A tyrosine sits in a loop of the target, a DUF2093 domain-containing protein from Alphaproteobacteria, flanked by an arginine and a tryptophan. This loop and a nearby helix form the site for an 80-residue minibinder. Every structure and effect on binding described here is computed, not measured.

Target sequence: MLMSSSEKAAKLYYGASSFRVLRPGQHVICAVSAEVIPLEELRYWSAEHQEAYASAEIATRRLLGEG

Starting binder: SNSLPLKVSRESLLKLFKAADAGPKETGIKLGNLLINGDFKNATKEDLKRLIKEAEEEVGPEDPEAFKAFKEALEEVINS

The two are predicted to dock like this:
Amino acid sequence: MLMSSSEKAAKLYYGASSFRVLRPGQHVICAVSAEVIPLEELRYWSAEHQEAYASAEIATRRLLGEG
Amino acid sequence: SNSLPLKVSRESLLKLFKAADAGPKETGIKLGNLLINGDFKNATKEDLKRLIKEAEEEVGPEDPEAFKAFKEALEEVINS
Repeated sequence: MLMSSSEKAAKLYYGASSFRVLRPGQHVICAVSAEVIPLEELRYWSAEHQEAYASAEIATRRLLGEG
Repeated sequence: SNSLPLKVSRESLLKLFKAADAGPKETGIKLGNLLINGDFKNATKEDLKRLIKEAEEEVGPEDPEAFKAFKEALEEVINS
């Protein structure tokens, strides 16, 4: 019954300023915190690393090379 | 030449994200991801000026006020 959120997550292709849906789903998972990010709330991602971030604070840590 | 990396603080980056998010959601996503896909570890003043130009191209025609706010925030970092 309990499937991981990553198994049901959408798969996105992250561009520099937009993303495209490769596999439908309702959310993605923050690469840093493992938080669930509903697609309508997704604002922060890295095209270089192809990963999503849950908040500006997390994105800032990644940009500065912090964990 | 402004070739030495700037020390872009956490506070400055958070203020830049706040400026990016001040307007409509779609515009904020475009501007915020220009920040995320920039290299701030080694950013120079020249790199930030180029980011302003990219923001103008991405959102300037569609949302001049959002572009202006974002530009002003980046100029504060450049001039700090």

The binder's first helix lays Arg10, Leu13 and Leu14 along the target helix, while Phe17 reaches between that helix and target Tyr44. Binder Asp21 pairs with target Arg43 and Tyr44, and Ile29, Asn33 and Ile36 of the second helix line the loop around target Trp45. Each design is compared with the baseline, the best so far, beginning with this one.

What does T27I do in the binder's second helix? The design ranks about level, and the baseline stays. Neither threonine nor isoleucine holds a lasting contact with the target, which probably explains why losing the hydroxyl matters so little.

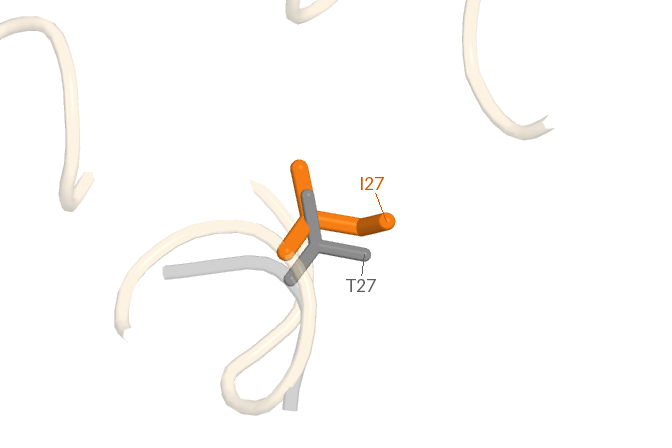
T27I, with no target residue near enough to draw; close-ups show old side chains in gray, new ones in orange and target residues in blue. The close-ups each come from a single predicted structure, whose polar contacts are dashed; the text follows the consensus of the predictions, so the two can differ.

How do F17N, K25R, L35I and N37M fare together? They rank far lower and are dropped. The binder can no longer be placed reliably. Phe17 had filled the space among target Tyr44, Ala56, Ala59 and Leu63, a largely nonpolar setting that should suit asparagine poorly. That is a plausible cause, though methionine also cannot reproduce the hydrogen bonds from binder Asn37 to the target backbone.

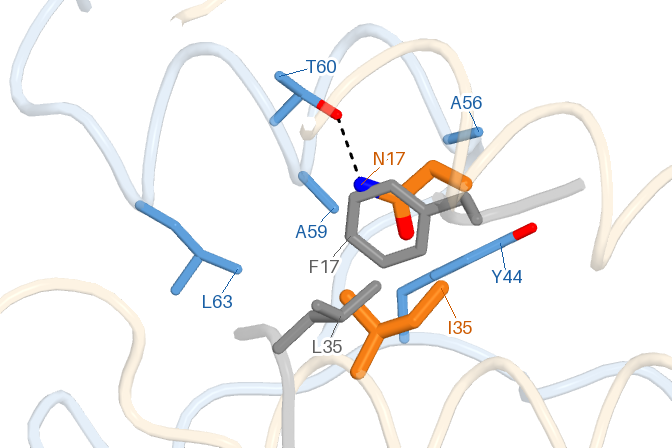
F17N and L35I, with target Tyr44, Ala56, Ala59 and Leu63.

Does E58A, in the third helix, make a difference? The ranking is essentially unchanged, so Glu58 stays. Alanine gives up a hydrogen bond to target Ser17, suggesting that this bond contributes little.

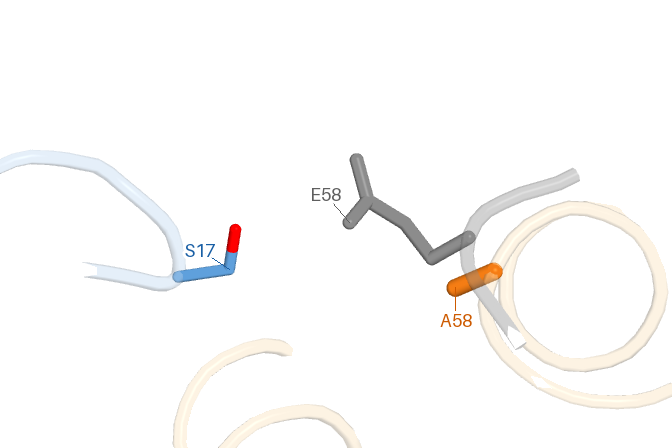
E58A beside target Ser17.

What comes of F40W, in the loop after the second helix? It ranks higher and joins the baseline. Both rings rest against target Leu63, and the broader tryptophan may cover that hydrophobic side chain better. Elsewhere, binder Asn33 gains contact with target Ala16, while binder Glu58 lets go of target Ser17.

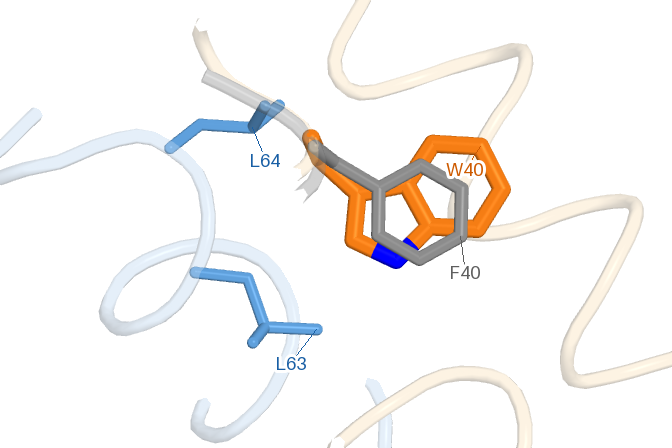
F40W beside target Leu63 and Leu64.

Suppose R10Y, F17M, L35W and I36L arrive together: what follows? The design comes out far behind in the prediction and is set aside. The binder shifts, and Met17 keeps only target Ala56 from the pocket that phenylalanine filled. Trp35 reaches target Leu64, but Tyr10 lacks arginine's hydrogen bonds to the target backbone, and Leu36 leaves target Trp45 and Ser46. Even the unchanged Leu13 and Asp21 lose contacts, so the cost appears spread across the interface.

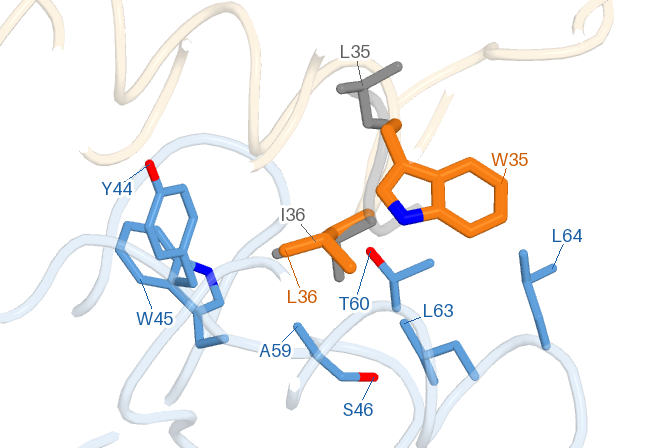
I36L and L35W, with target Tyr44, Trp45, Leu63 and Leu64.

Where do R10L, F17W, D21E and I36V lead? To a much lower rank, so none is kept. No dependable arrangement of the complex emerges. Leucine cannot make Arg10's hydrogen bonds to the backbone of target Gly65 and Glu66, and the other changes all resize side chains touching target Tyr44. Any of these could contribute.

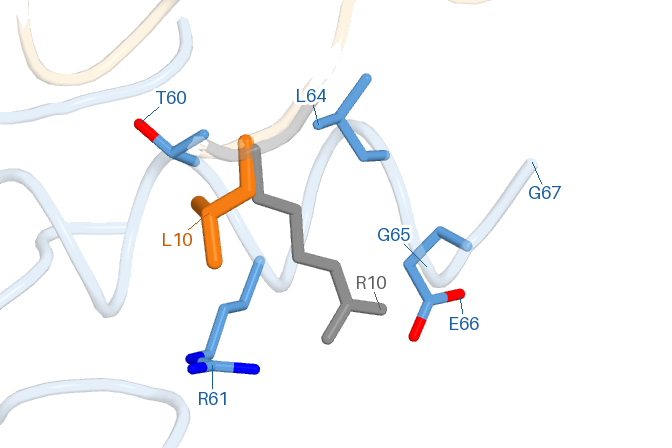
R10L, with target Thr60, Arg61 and Leu64 through Gly67.

What about L13A with D21E, both in the first helix? The pair is expected to hurt greatly, and the baseline stands. The binder's position becomes uncertain. Alanine removes most of a side chain that lay against target Thr60, Leu63 and Leu64. Glutamate keeps the charge that attracts target Arg43, but its extra length may alter the geometry. The two effects cannot be separated here.

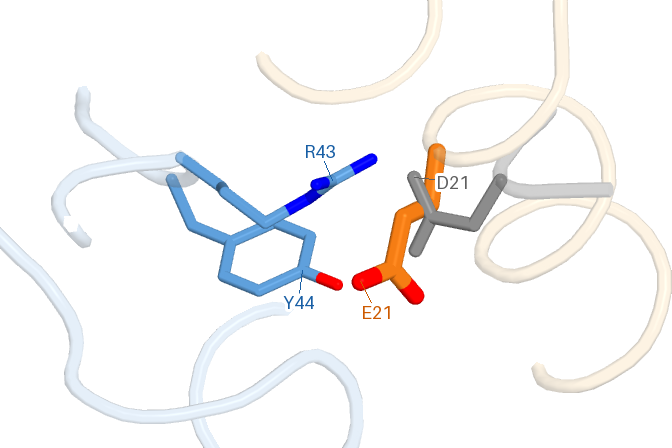
D21E laid onto the earlier design's pose, with target Arg43 and Tyr44.

How does the binder take N37S and W40F? It ranks lower, and both are discarded. Asn37 only grazes target Ala16 and Ala47 in the baseline, and serine makes no stable contact. Phe40 merely brushes target Leu63 and Leu64, where tryptophan sat against Leu63. Since F40W ranked higher on its own, its reversal is the likelier cause.

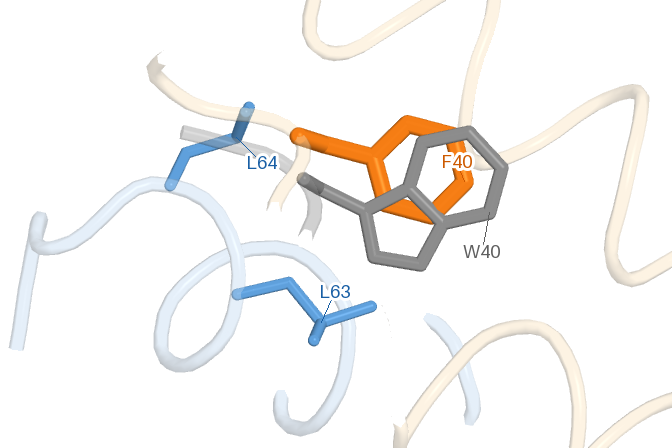
W40F beside target Leu63 and Leu64.

What happens with L14Y alone? It comes out far behind in the prediction, so Leu14 remains. Tyrosine touches the same target residues as leucine, Ala56 and Glu57, so the contacts do not explain the drop. Perhaps the longer, stiffer side chain fits poorly between the helices.

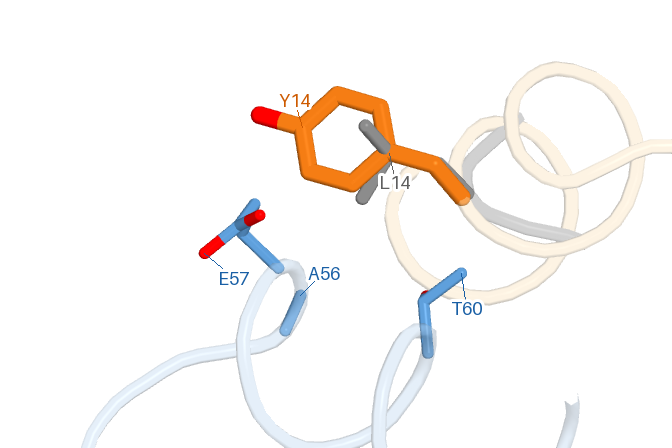
L14Y, with target Ala56, Glu57 and Thr60.

What is the effect of D21Q, I36V, N37G and W40F? This design ranks far lower and is not retained. It has no convincing placement on the target. Glutamine removes the charge behind the salt bridge to target Arg43, valine offers less bulk to the target loop, and glycine may loosen the binder's helix. With Trp40 also gone, no single change can be blamed.

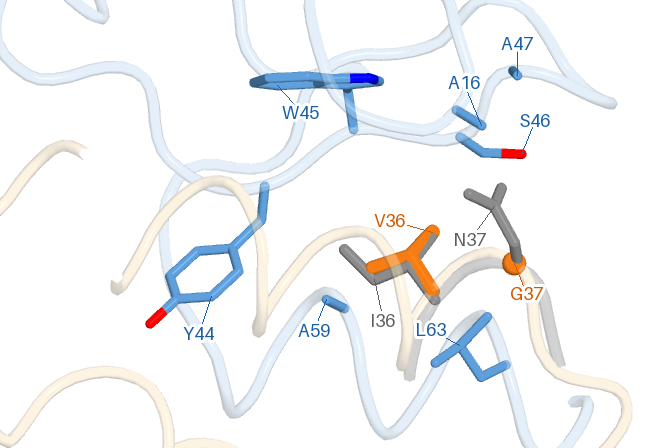
I36V and N37G, with target Ala16, Tyr44 through Ala47, and Leu63.

How does a design with L14K and N33W compare? It falls far behind in the prediction, leaving the baseline in place. How it would dock is unclear. Lysine brings a charge to the spot where leucine met target Ala56 and Glu57, and tryptophan replaces a compact amide that hydrogen-bonded to target Trp45. Poorer packing, crowding or both could be responsible.

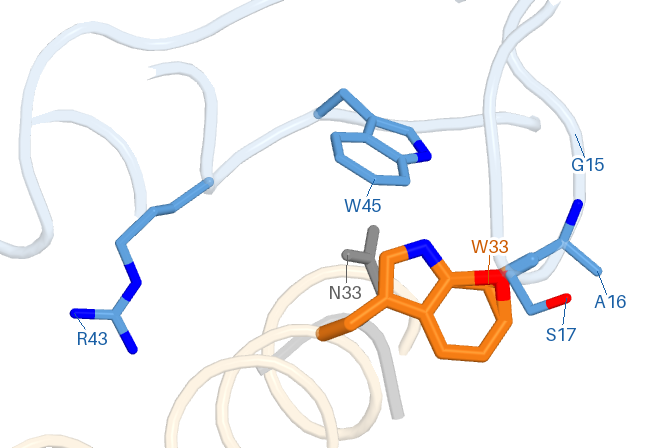
N33W, with target Ala16, Ser17, Arg43 and Trp45.

What do K25R and G32S bring to the second helix? They come out ahead in the prediction, and both enter the baseline. Arg25 keeps lysine's hydrogen bond to the backbone of target Glu40, adds one to that of Leu42 and touches Glu41, despite the like charge of target Arg43 nearby. Ser32 meets target Tyr44, where glycine had no lasting contact. Binder Asp21 also settles against Arg43, though Asn33 loses its hydrogen bond to target Trp45. Arginine's branched hydrogen-bonding tip or serine's small added bulk could account for the gain.

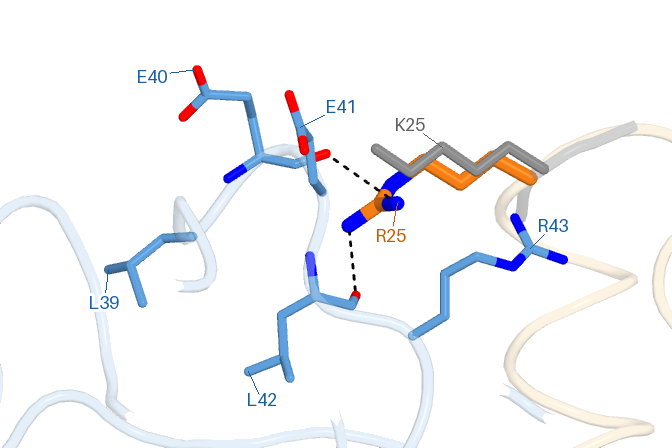
K25R beside target Leu39 through Arg43.

Which way do R10T, D21E, R25I and N37F move the ranking? Much lower, so the baseline holds. Thr10 retains target Thr60 but not Arg61 or Leu64. Glu21 still hydrogen-bonds to target Tyr44 yet loses the salt bridge to Arg43, a reminder that equal charge need not mean equal pairing. Ile25 and Phe37 forfeit hydrogen bonds to the target backbone, and these losses probably add up.

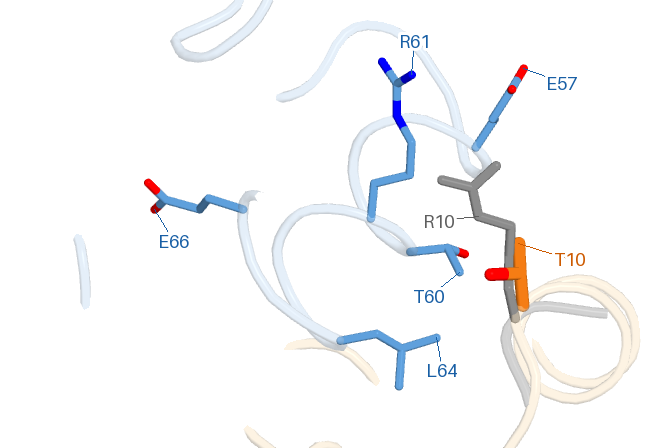
R10T, with target Thr60, Arg61, Leu64 and Glu66.

And R25K, S32F, N33Q and L35H? Together they are expected to hurt badly, and none carries forward. The prediction offers no trustworthy complex. Phenylalanine may be too large for serine's place against target Tyr44, but the design also gives up Arg25 and lengthens the side chain facing target Trp45, so the cause stays open.

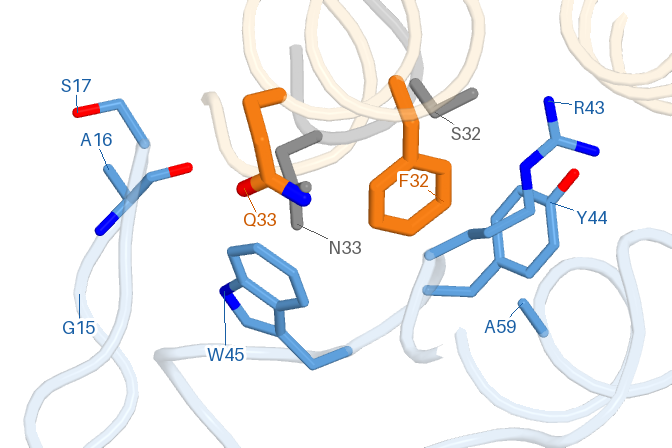
N33Q and S32F, with target Ala16, Arg43, Tyr44 and Trp45.

What results from A19V, N37S, G38Y and K49L? The design ranks higher and becomes the baseline with all four. The contacts offer little explanation. Binder positions 19 and 49 have no steady partner before or after, Tyr38 only skims target Leu63 as glycine did, and Ser37 loses a hydrogen bond to the backbone of target Ala16. Binder Asn33 does gain one to the backbone of target Trp45, so a subtle effect on the binder's fold or seating is possible.

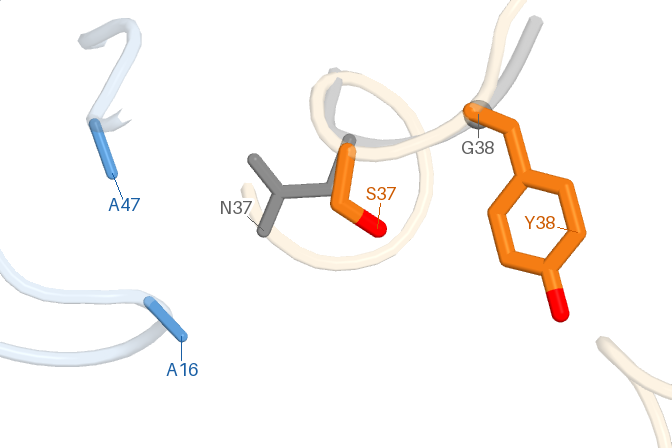
N37S and G38Y, with target Ala16 and Ala47.

How do R10H, L13Y, R25N and I29S turn out? They rank far lower and are left out. The binder has no well-defined position on the target. Arg10 had formed a salt bridge with target Glu66, Leu13 had covered the target helix, Arg25 had reached the target backbone, and Ile29 had lain against target Arg43 and Trp45. Disturbing both binding helices at once probably removes too much support.

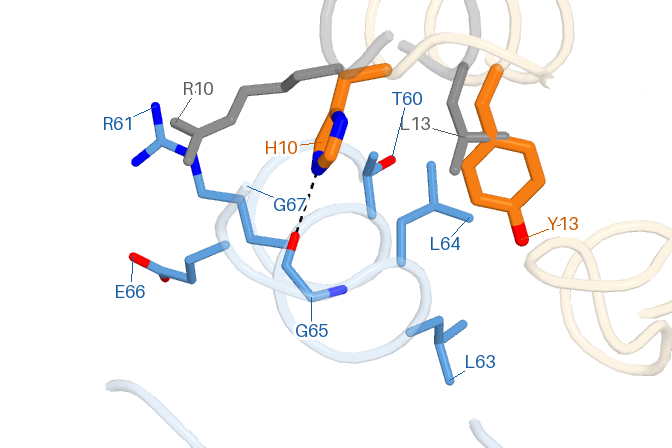
R10H and L13Y, with target Thr60, Leu63, Leu64 and Glu66.

The best design overall carries A19V, K25R, G32S, N37S, G38Y, F40W and K49L. It ranks far higher than the start, and its interface is predicted with confidence.

Final binder: SNSLPLKVSRESLLKLFKVADAGPRETGIKLSNLLISYDWKNATKEDLLRLIKEAEEEVGPEDPEAFKAFKEALEEVINS

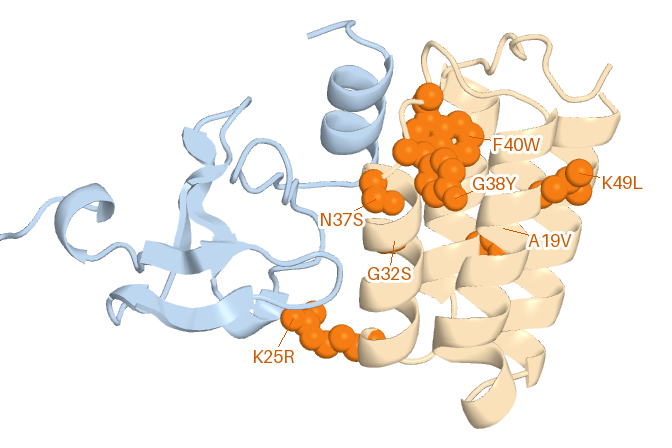
The final complex, with the target pale blue, the binder pale orange and side chains that differ from the start as orange spheres.

Against this target, the predictions favor a hydrophobic center with polar edges. The center uses binder Leu13 and Leu14 along the target helix, Phe17 between that helix and Tyr44, Ile29 and Ile36 against the target loop, and Trp40 on target Leu63. Single changes support tryptophan over phenylalanine at position 40 and leucine over tyrosine at 14, while the other preferences are inferred from contacts and grouped changes.

At the edges, the favored binder has a short acid, Asp21, for target Arg43 and Tyr44, a small Ser32 beside Tyr44, and a compact amide, Asn33, for the loop backbone. Long, basic side chains reach farther, Arg10 to target Glu66 and Arg25 to the backbone of target Glu40 and Leu42. Binder positions 27 and 58 tolerate the changes tried, and Asn37 appears dispensable. The predictions disfavor combinations that resize the central hydrophobic side chains or make them polar, put large rings at 32 or 33, or give up Asp21's salt bridge.